Point mutations in a minibinder against an ESAT-6-like protein

Target, an ESAT-6-like protein from Actinomycetes: MSEILVTFSAIQGAEGDVAATSQNINGQLDDLKSYLAPMVSTWTGAASENYQAKQKQWDEAAAELNAILAQIGKALGDAGQEFQAAENSNASIWA

Starting binder, 64 residues: MSKKELLKLLKKAYKFLSFAKDFDKEMIELARKAGAPEDKLEEPEKLVKEIKKLKKKIKKIILA

A model of the two together, with the target as the first chain:
Amino acid sequence: MSEILVTFSAIQGAEGDVAATSQNINGQLDDLKSYLAPMVSTWTGAASENYQAKQKQWDEAAAELNAILAQIGKALGDAGQEFQAAENSNASIWA
Amino acid sequence: MSKKELLKLLKKAYKFLSFAKDFDKEMIELARKAGAPEDKLEEPEKLVKEIKKLKKKIKKIILA
């Protein structure tokens, strides 16, 4: 298998792992936020503002990640179609 | 899209994973300080380890 195809396959695997990991982080953060809610509700001033700012940073970063993963997925899909077309074109060699 | 551009996007995902790992660790520590039992923190801590492993996998791809 060519080095180019091995590299694209590895990137595709990593893209899937990142997407799954992002979903797991979001689910676990929701659980942790629920557990933290009694404590955080007692916070005022800078502590409350800092916690809210960190949550906003996460939301923005996660949105940016989703855009990045979509671009990777499209690029990998396009490359995969080109590879499959080449494989079909070469299938007569193996028959 | 070129392989170079595709790897550039993967580097951005790597940077997100670094941020996500640190963020998850901070949330775990806040929960621990709030009295969360260790069995409640087990899955989040496992995820921190999984993020570290994934970052290494991605770094190998970027440097290959």

The site was a long, mostly helical surface of the target, running from Ile11 and Ile72 at one end, past Ile25 and Trp58, to Tyr35 and Trp43 at the other. The binder's first helix lay along it with a row of largely hydrophobic side chains, its loop sat at target Tyr35, and its second helix ran back past target Gln28, Thr21 and Asp17. All structures and outcomes here are computed predictions, not experimental measurements.

1. I58V left predicted binding unchanged. Ile58, on the binder's second helix, only grazed target Ala14 and Val18, and the smaller valine did the same. The starting design remained the current lead.

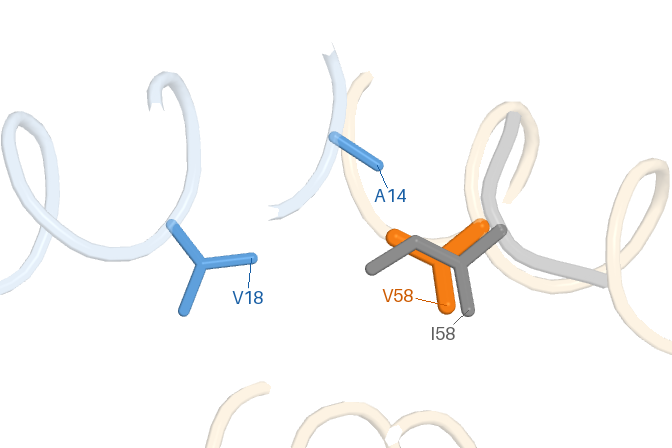
I58V beside target Ala14 and Val18, with the old side chain in gray, the new one in orange and target residues in blue. These views use one predicted model apiece and draw its polar contacts as dashes; only those that persist from model to model count as bonds in the text.

2. E43F was predicted to be harmless but brought no gain, and was not kept. Glutamate and phenylalanine alike scarcely reached target Gln28 from this second-helix position.

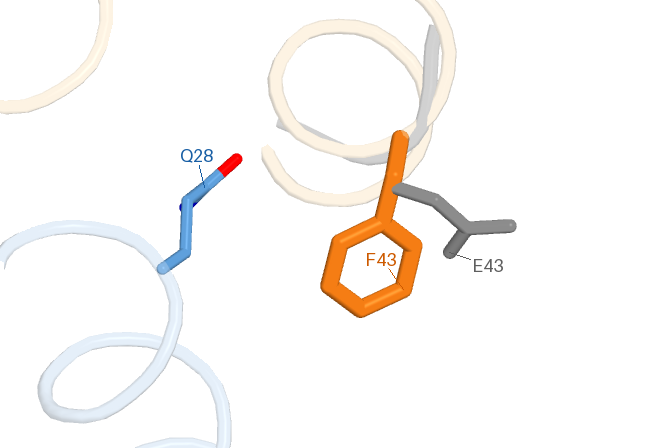
E43F beside target Gln28.

3. With I58M, the modelled interface held steady. The longer, flexible methionine settled against target Val18, which isoleucine had only brushed, but that was not enough to displace the current lead.

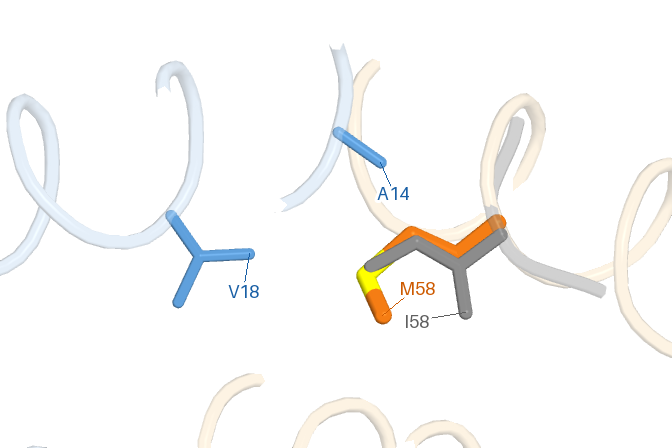
I58M with target Ala14 and Val18.

4. L10M made no real difference to predicted binding. On the first helix, methionine rested on target Ile11 as leucine had, suggesting that either hydrophobic side chain could serve. Leucine stayed.

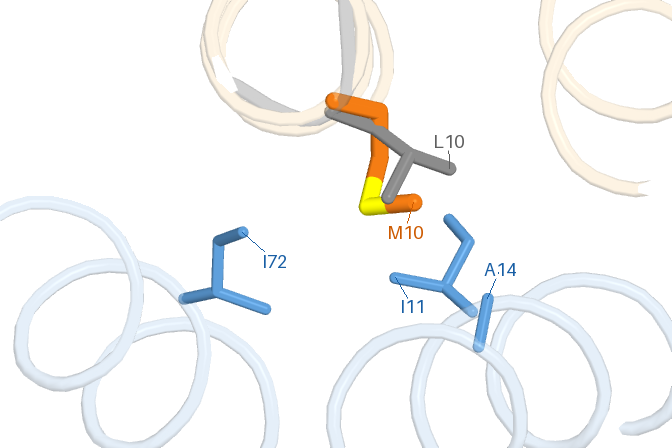
L10M with target Ile11, Ala14 and Ile72.

5. M27N was predicted to improve binding and became the current lead. Met27, on the first helix, had touched target Leu29, Leu32 and Tyr51, whereas asparagine kept only Leu29. Elsewhere, binder Phe16 gained target Ser22 and binder Leu17 gained Val18 and Thr21, while binder Ile51 lost Ile25. The shorter side chain may have let the helix settle differently, since the local contacts alone do not explain the gain.

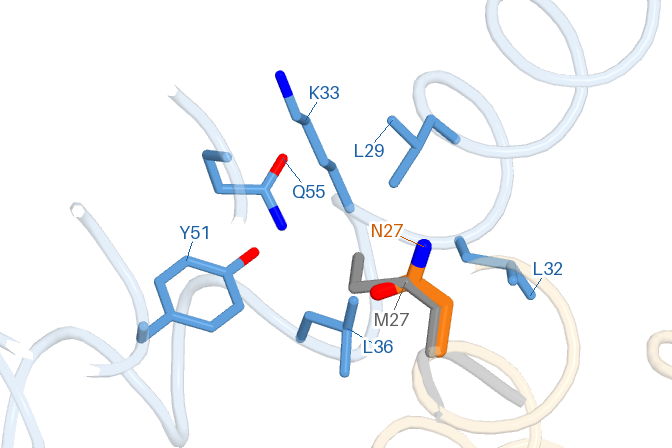
M27N among target Leu29, Leu32, Leu36 and Tyr51.

6. K15R+A20S+L47V improved the modelled interface, and all three joined M27N in the current lead. Binder position 15 had no stable target contact before or after. Ala20 had rested against target Trp58, and serine formed a hydrogen bond to it. Val47 kept leucine's contacts with target Asn24, Ile25 and Gln28, and binder Asp24 gained a hydrogen bond to Gln28. The new polar bonds are a plausible cause, but no single mutation can be credited.

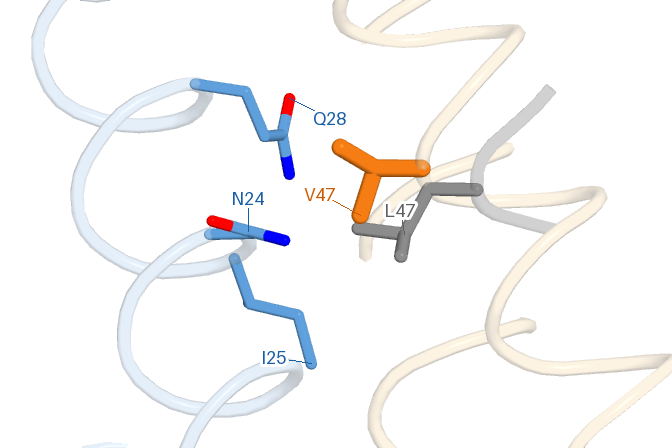
L47V with target Asn24, Ile25 and Gln28.

7. F19S was predicted to impair binding severely. The first-helix phenylalanine had covered target Gln57 and Trp58, while serine made no lasting contact. A small polar side chain probably left this patch uncovered.

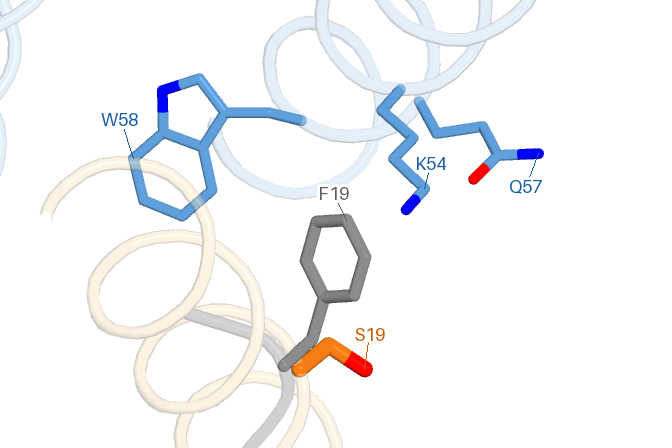
F19S with target Lys54, Gln57 and Trp58.

8. A36V reduced predicted binding. This loop residue still touched target Tyr35, but neighbouring binder Pro37 no longer did. Target Tyr51 also lost its contact with binder Phe23 and a hydrogen bond that binder Asn27 made in the current lead. Although contacts appeared at target Leu29 and Leu36, the branched side chain may have nudged the binder into a poorer fit.

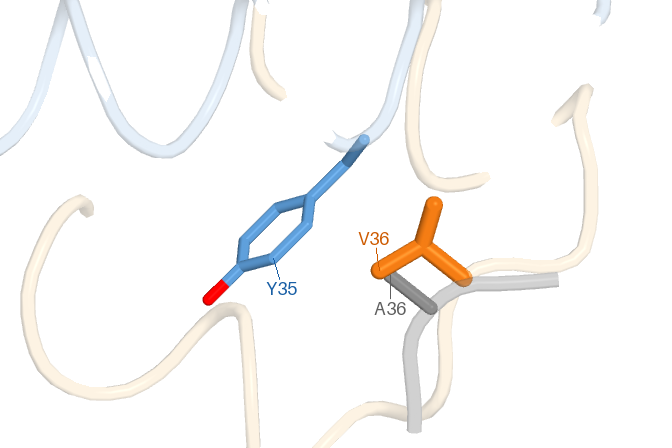
A36V beside target Tyr35.

9. With F23K, the modelled interface deteriorated sharply. Phe23, on the first helix, had nestled among target Tyr51, Lys54, Gln55 and Trp58. Lysine retained only Trp58, and binder Phe16 shifted from target Trp58 and Ala62 toward Glu64 and Ile68. A positive charge is probably a poor substitute for a ring in this partly aromatic pocket, which already has a lysine at its edge.

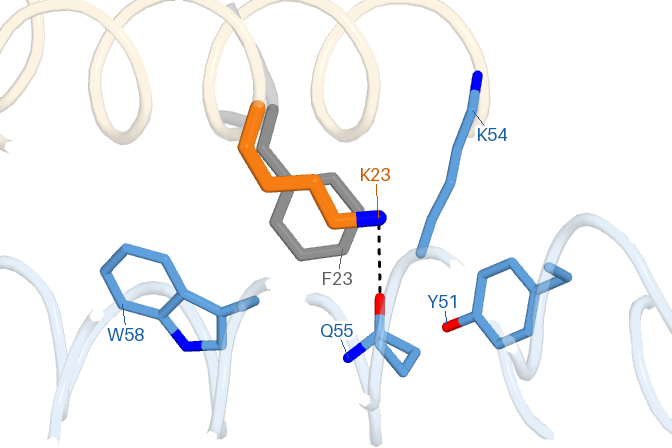
F23K among target Tyr51, Lys54, Gln55 and Trp58.

10. E50N was predicted to be very harmful. From the second helix, Glu50 had hydrogen-bonded to target Thr21 and Asn24. Asparagine, shorter and neutral, held on to neither, and the bond from binder Asp24 to target Gln28 also went. Glutamate's reach, its carboxylate or both seem to have mattered.

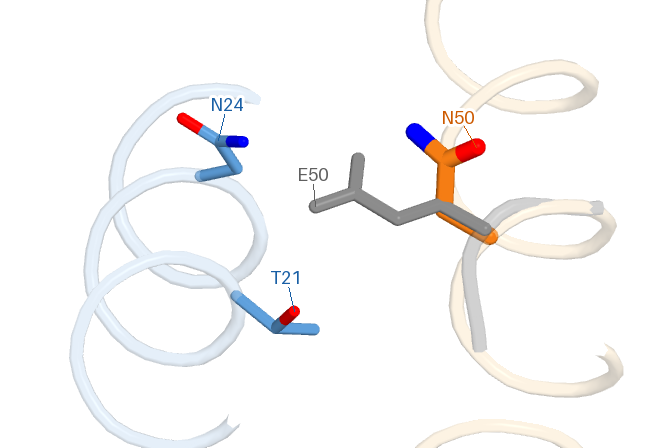
E50N with target Thr21 and Asn24.

11. Predicted binding was greatly reduced by L6S+K40Y+I58F. Binder Leu6 had sat among target Phe8, Ile11, Ile72 and Ala75, and serine gave up all of them. Tyr40 kept lysine's contact with target Tyr35 and added a hydrogen bond to the backbone of Asp31, while Phe58 pressed on target Ala14 and Val18, which isoleucine had only skimmed. Vacating the hydrophobic cluster is the likeliest cause, though L6S was not tested alone.

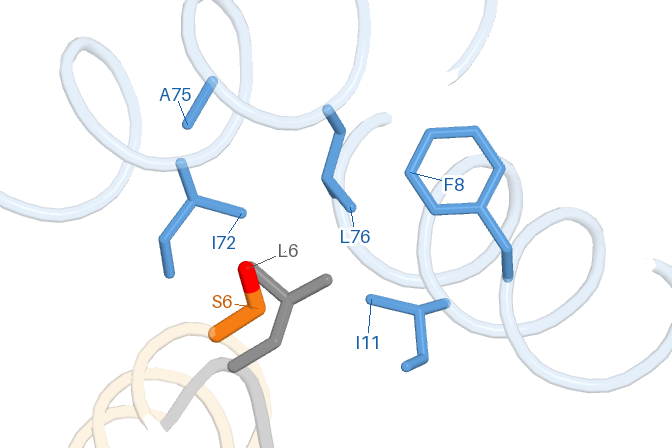
L6S among target Phe8, Ile11, Ile72 and Ala75.

12. L6K+F16H+L54T was predicted to impair binding. Lys6 kept only target Ile11 from leucine's cluster, adding Leu76 and a salt bridge to Glu15. Binder Phe16 had lain against target Trp58, Ala61, Ala62 and Leu65, but histidine hydrogen-bonded to Glu64 instead. Thr54 kept target Asp17 and Val18 and swapped packing on Thr21 for a hydrogen bond. The new polar bonds apparently did not repay the lost hydrophobic packing, although the three effects cannot be separated.

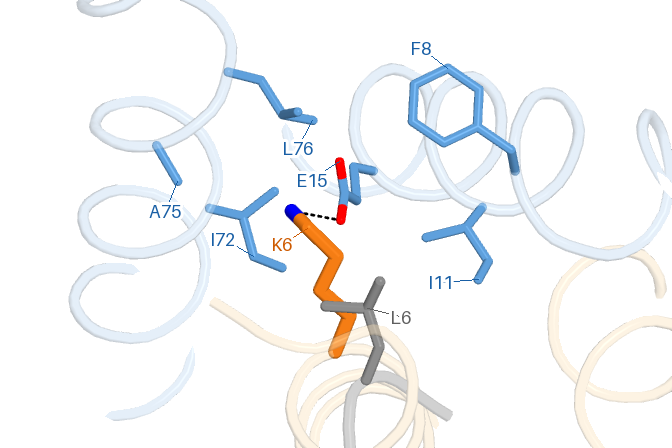
L6K with target Phe8, Ile11, Glu15, Ile72 and Leu76.

13. The modelled interface deteriorated with A36I. Like valine, isoleucine stayed on target Tyr35, while binder Pro37 left that residue and target Tyr51 lost its contact with binder Phe23 and its bond to Asn27. The repeated pattern suggests that the loop has little room for a branched side chain here.

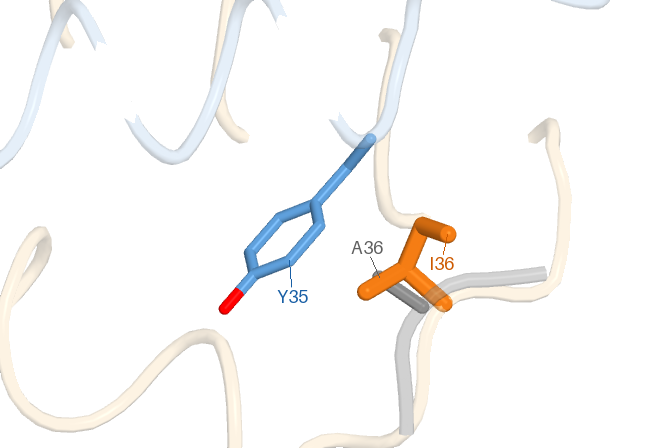
A36I beside target Tyr35.

14. V47N strongly reduced predicted binding. The second-helix valine had fitted against target Asn24, Ile25 and Gln28, which asparagine hardly reached. Hydrogen bonds from binder Asp24 to target Gln28 and from binder Glu50 to target Thr21 disappeared too. A nonpolar side chain on Ile25 may help hold these polar pairs together.

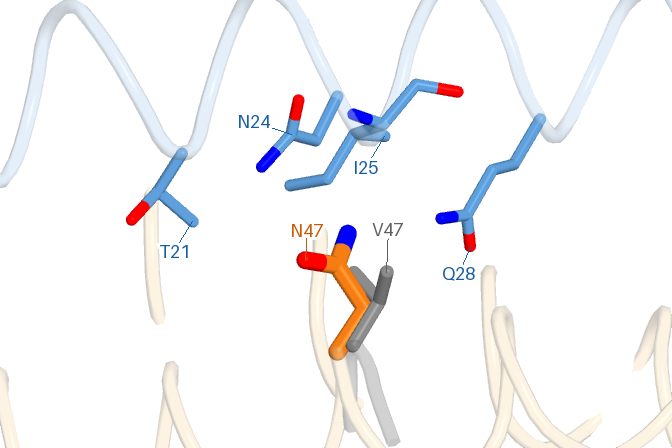
V47N with target Thr21, Asn24, Ile25 and Gln28.

15. K21E was predicted to be harmless, and the current lead stood. Neither side chain at this first-helix position engaged the target consistently, which is probably why reversing the charge mattered so little.

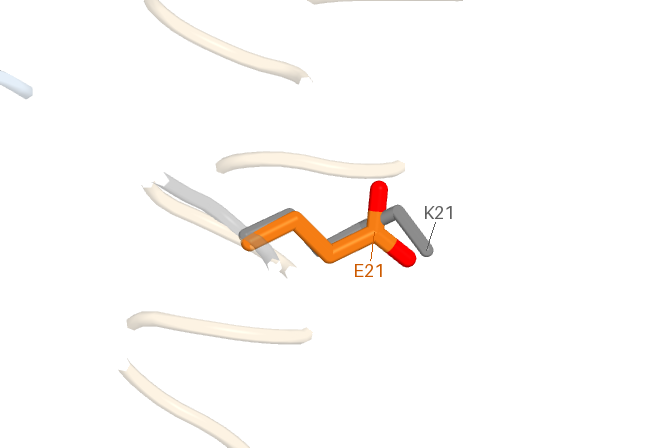
K21E, with no target residue near enough to be drawn.

16. A36V+E50Q+L54Y was predicted to impair binding greatly. Val36 still touched target Tyr35, Gln50 lost glutamate's hydrogen bonds to target Thr21 and Asn24, and Tyr54 kept target Asp17 and Thr21 but lost leucine's contact with Val18. A36V alone had cost less, so one or both of the other mutations probably added to the damage. Glutamine matches glutamate in length, hinting that those bonds depended on the carboxylate.

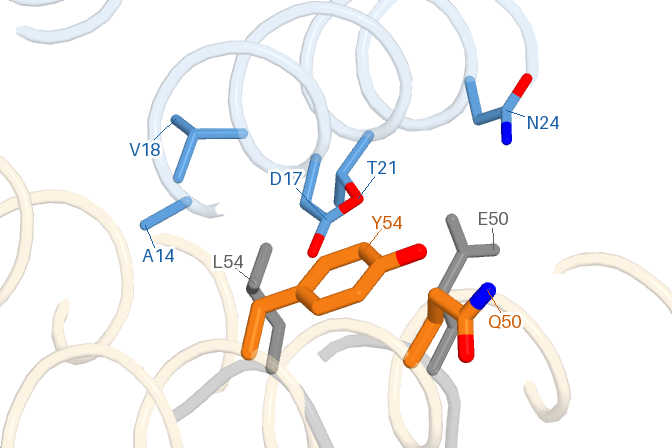
L54Y and E50Q with target Asp17, Val18, Thr21 and Asn24.

17. For I51R, predicted binding was much reduced. Ile51, on the second helix, had leaned on target Ile25. The mutant could not be placed reliably, so its contacts offer no explanation, though a long, charged side chain would be expected to suit this hydrophobic spot poorly.

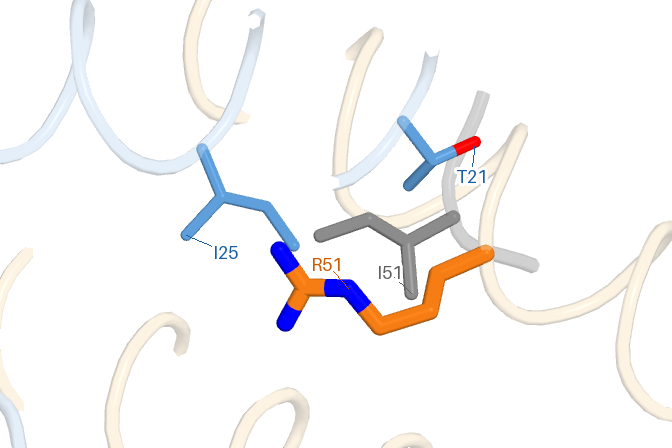
I51R with target Thr21 and Ile25.

18. F19I was predicted to be helpful and was added to the current lead. Isoleucine preserved the contacts with target Gln57 and Trp58 that serine had lost. Binder Phe16 and Ser20 now reached target Ile25, and binder Phe23 reached Leu29, while binder Ala34 and Pro37 let go of target Met39 and Tyr35, respectively. A smaller but still hydrophobic side chain may have let the first helix sit more snugly.

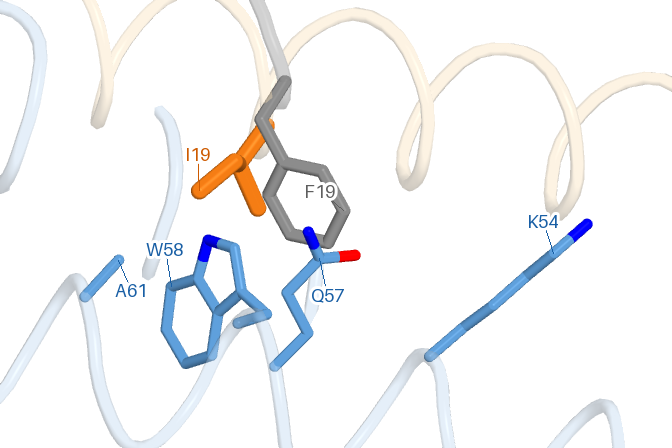
F19I with target Lys54, Gln57, Trp58 and Ala61.

19. S20V made the modelled interface deteriorate badly. Valine still touched target Ile25 and Trp58 but could not form serine's hydrogen bond to the latter. Binder Ile19 lost Trp58, and binder Phe16 moved from target Ile25 and Ala62 toward Glu64 and Ile68. Both the missing hydroxyl and the added bulk may have contributed.

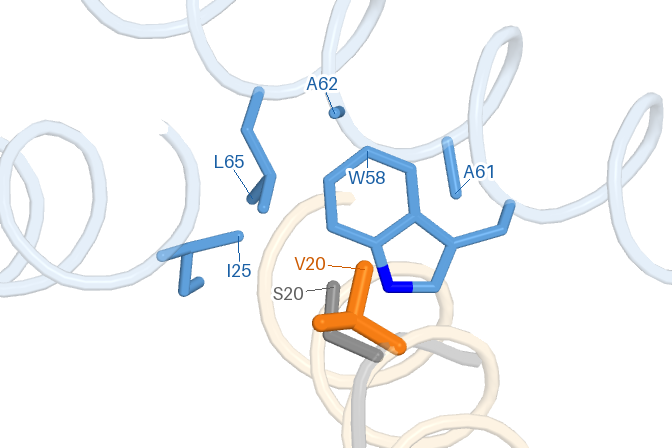
S20V with target Ile25, Trp58, Ala62 and Leu65.

The best design overall was mutant 18, carrying K15R+F19I+A20S+M27N+L47V. Its interface was modelled with confidence, and its predicted binding was far better than that of the starting design.

Final binder: MSKKELLKLLKKAYRFLSISKDFDKENIELARKAGAPEDKLEEPEKVVKEIKKLKKKIKKIILA

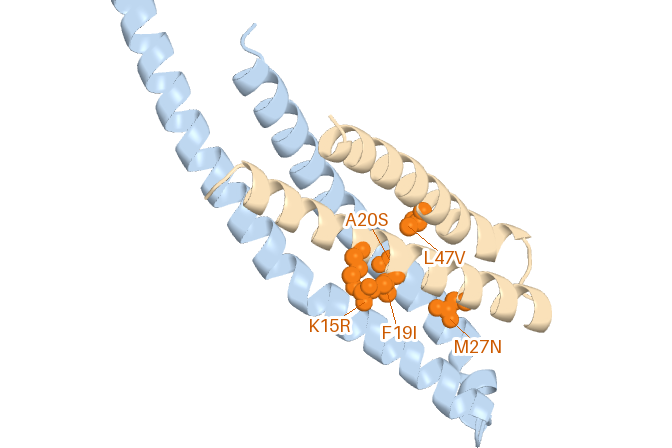
The final complex, with the target in pale blue, the binder in pale orange and the side chains that differ from the start as orange spheres.

The predictions favor a binder that fits closely around target Trp58 and Ile25. On the first helix, that meant aromatic Phe16 and Phe23, a hydrophobic residue at 19 (isoleucine over phenylalanine) and a small, hydrogen-bonding serine at 20. Asparagine was preferred to methionine at 27, near target Tyr51, and Leu6 covered target Ile11 and Ile72. The evidence for binder positions 6 and 16 came only from combined mutations.

On the second helix, the predictions favor nonpolar Val47 and Ile51 against target Ile25, with Glu50 bonding to target Thr21 and Asn24. In the loop, they favor a small Ala36 beside target Tyr35. They argue against polar or charged replacements at binder positions 19, 23, 47 and 51, branched side chains at 20 and 36, and giving up the glutamate at 50. The single mutations tried at binder positions 10, 21, 43 and 58 made little predicted difference.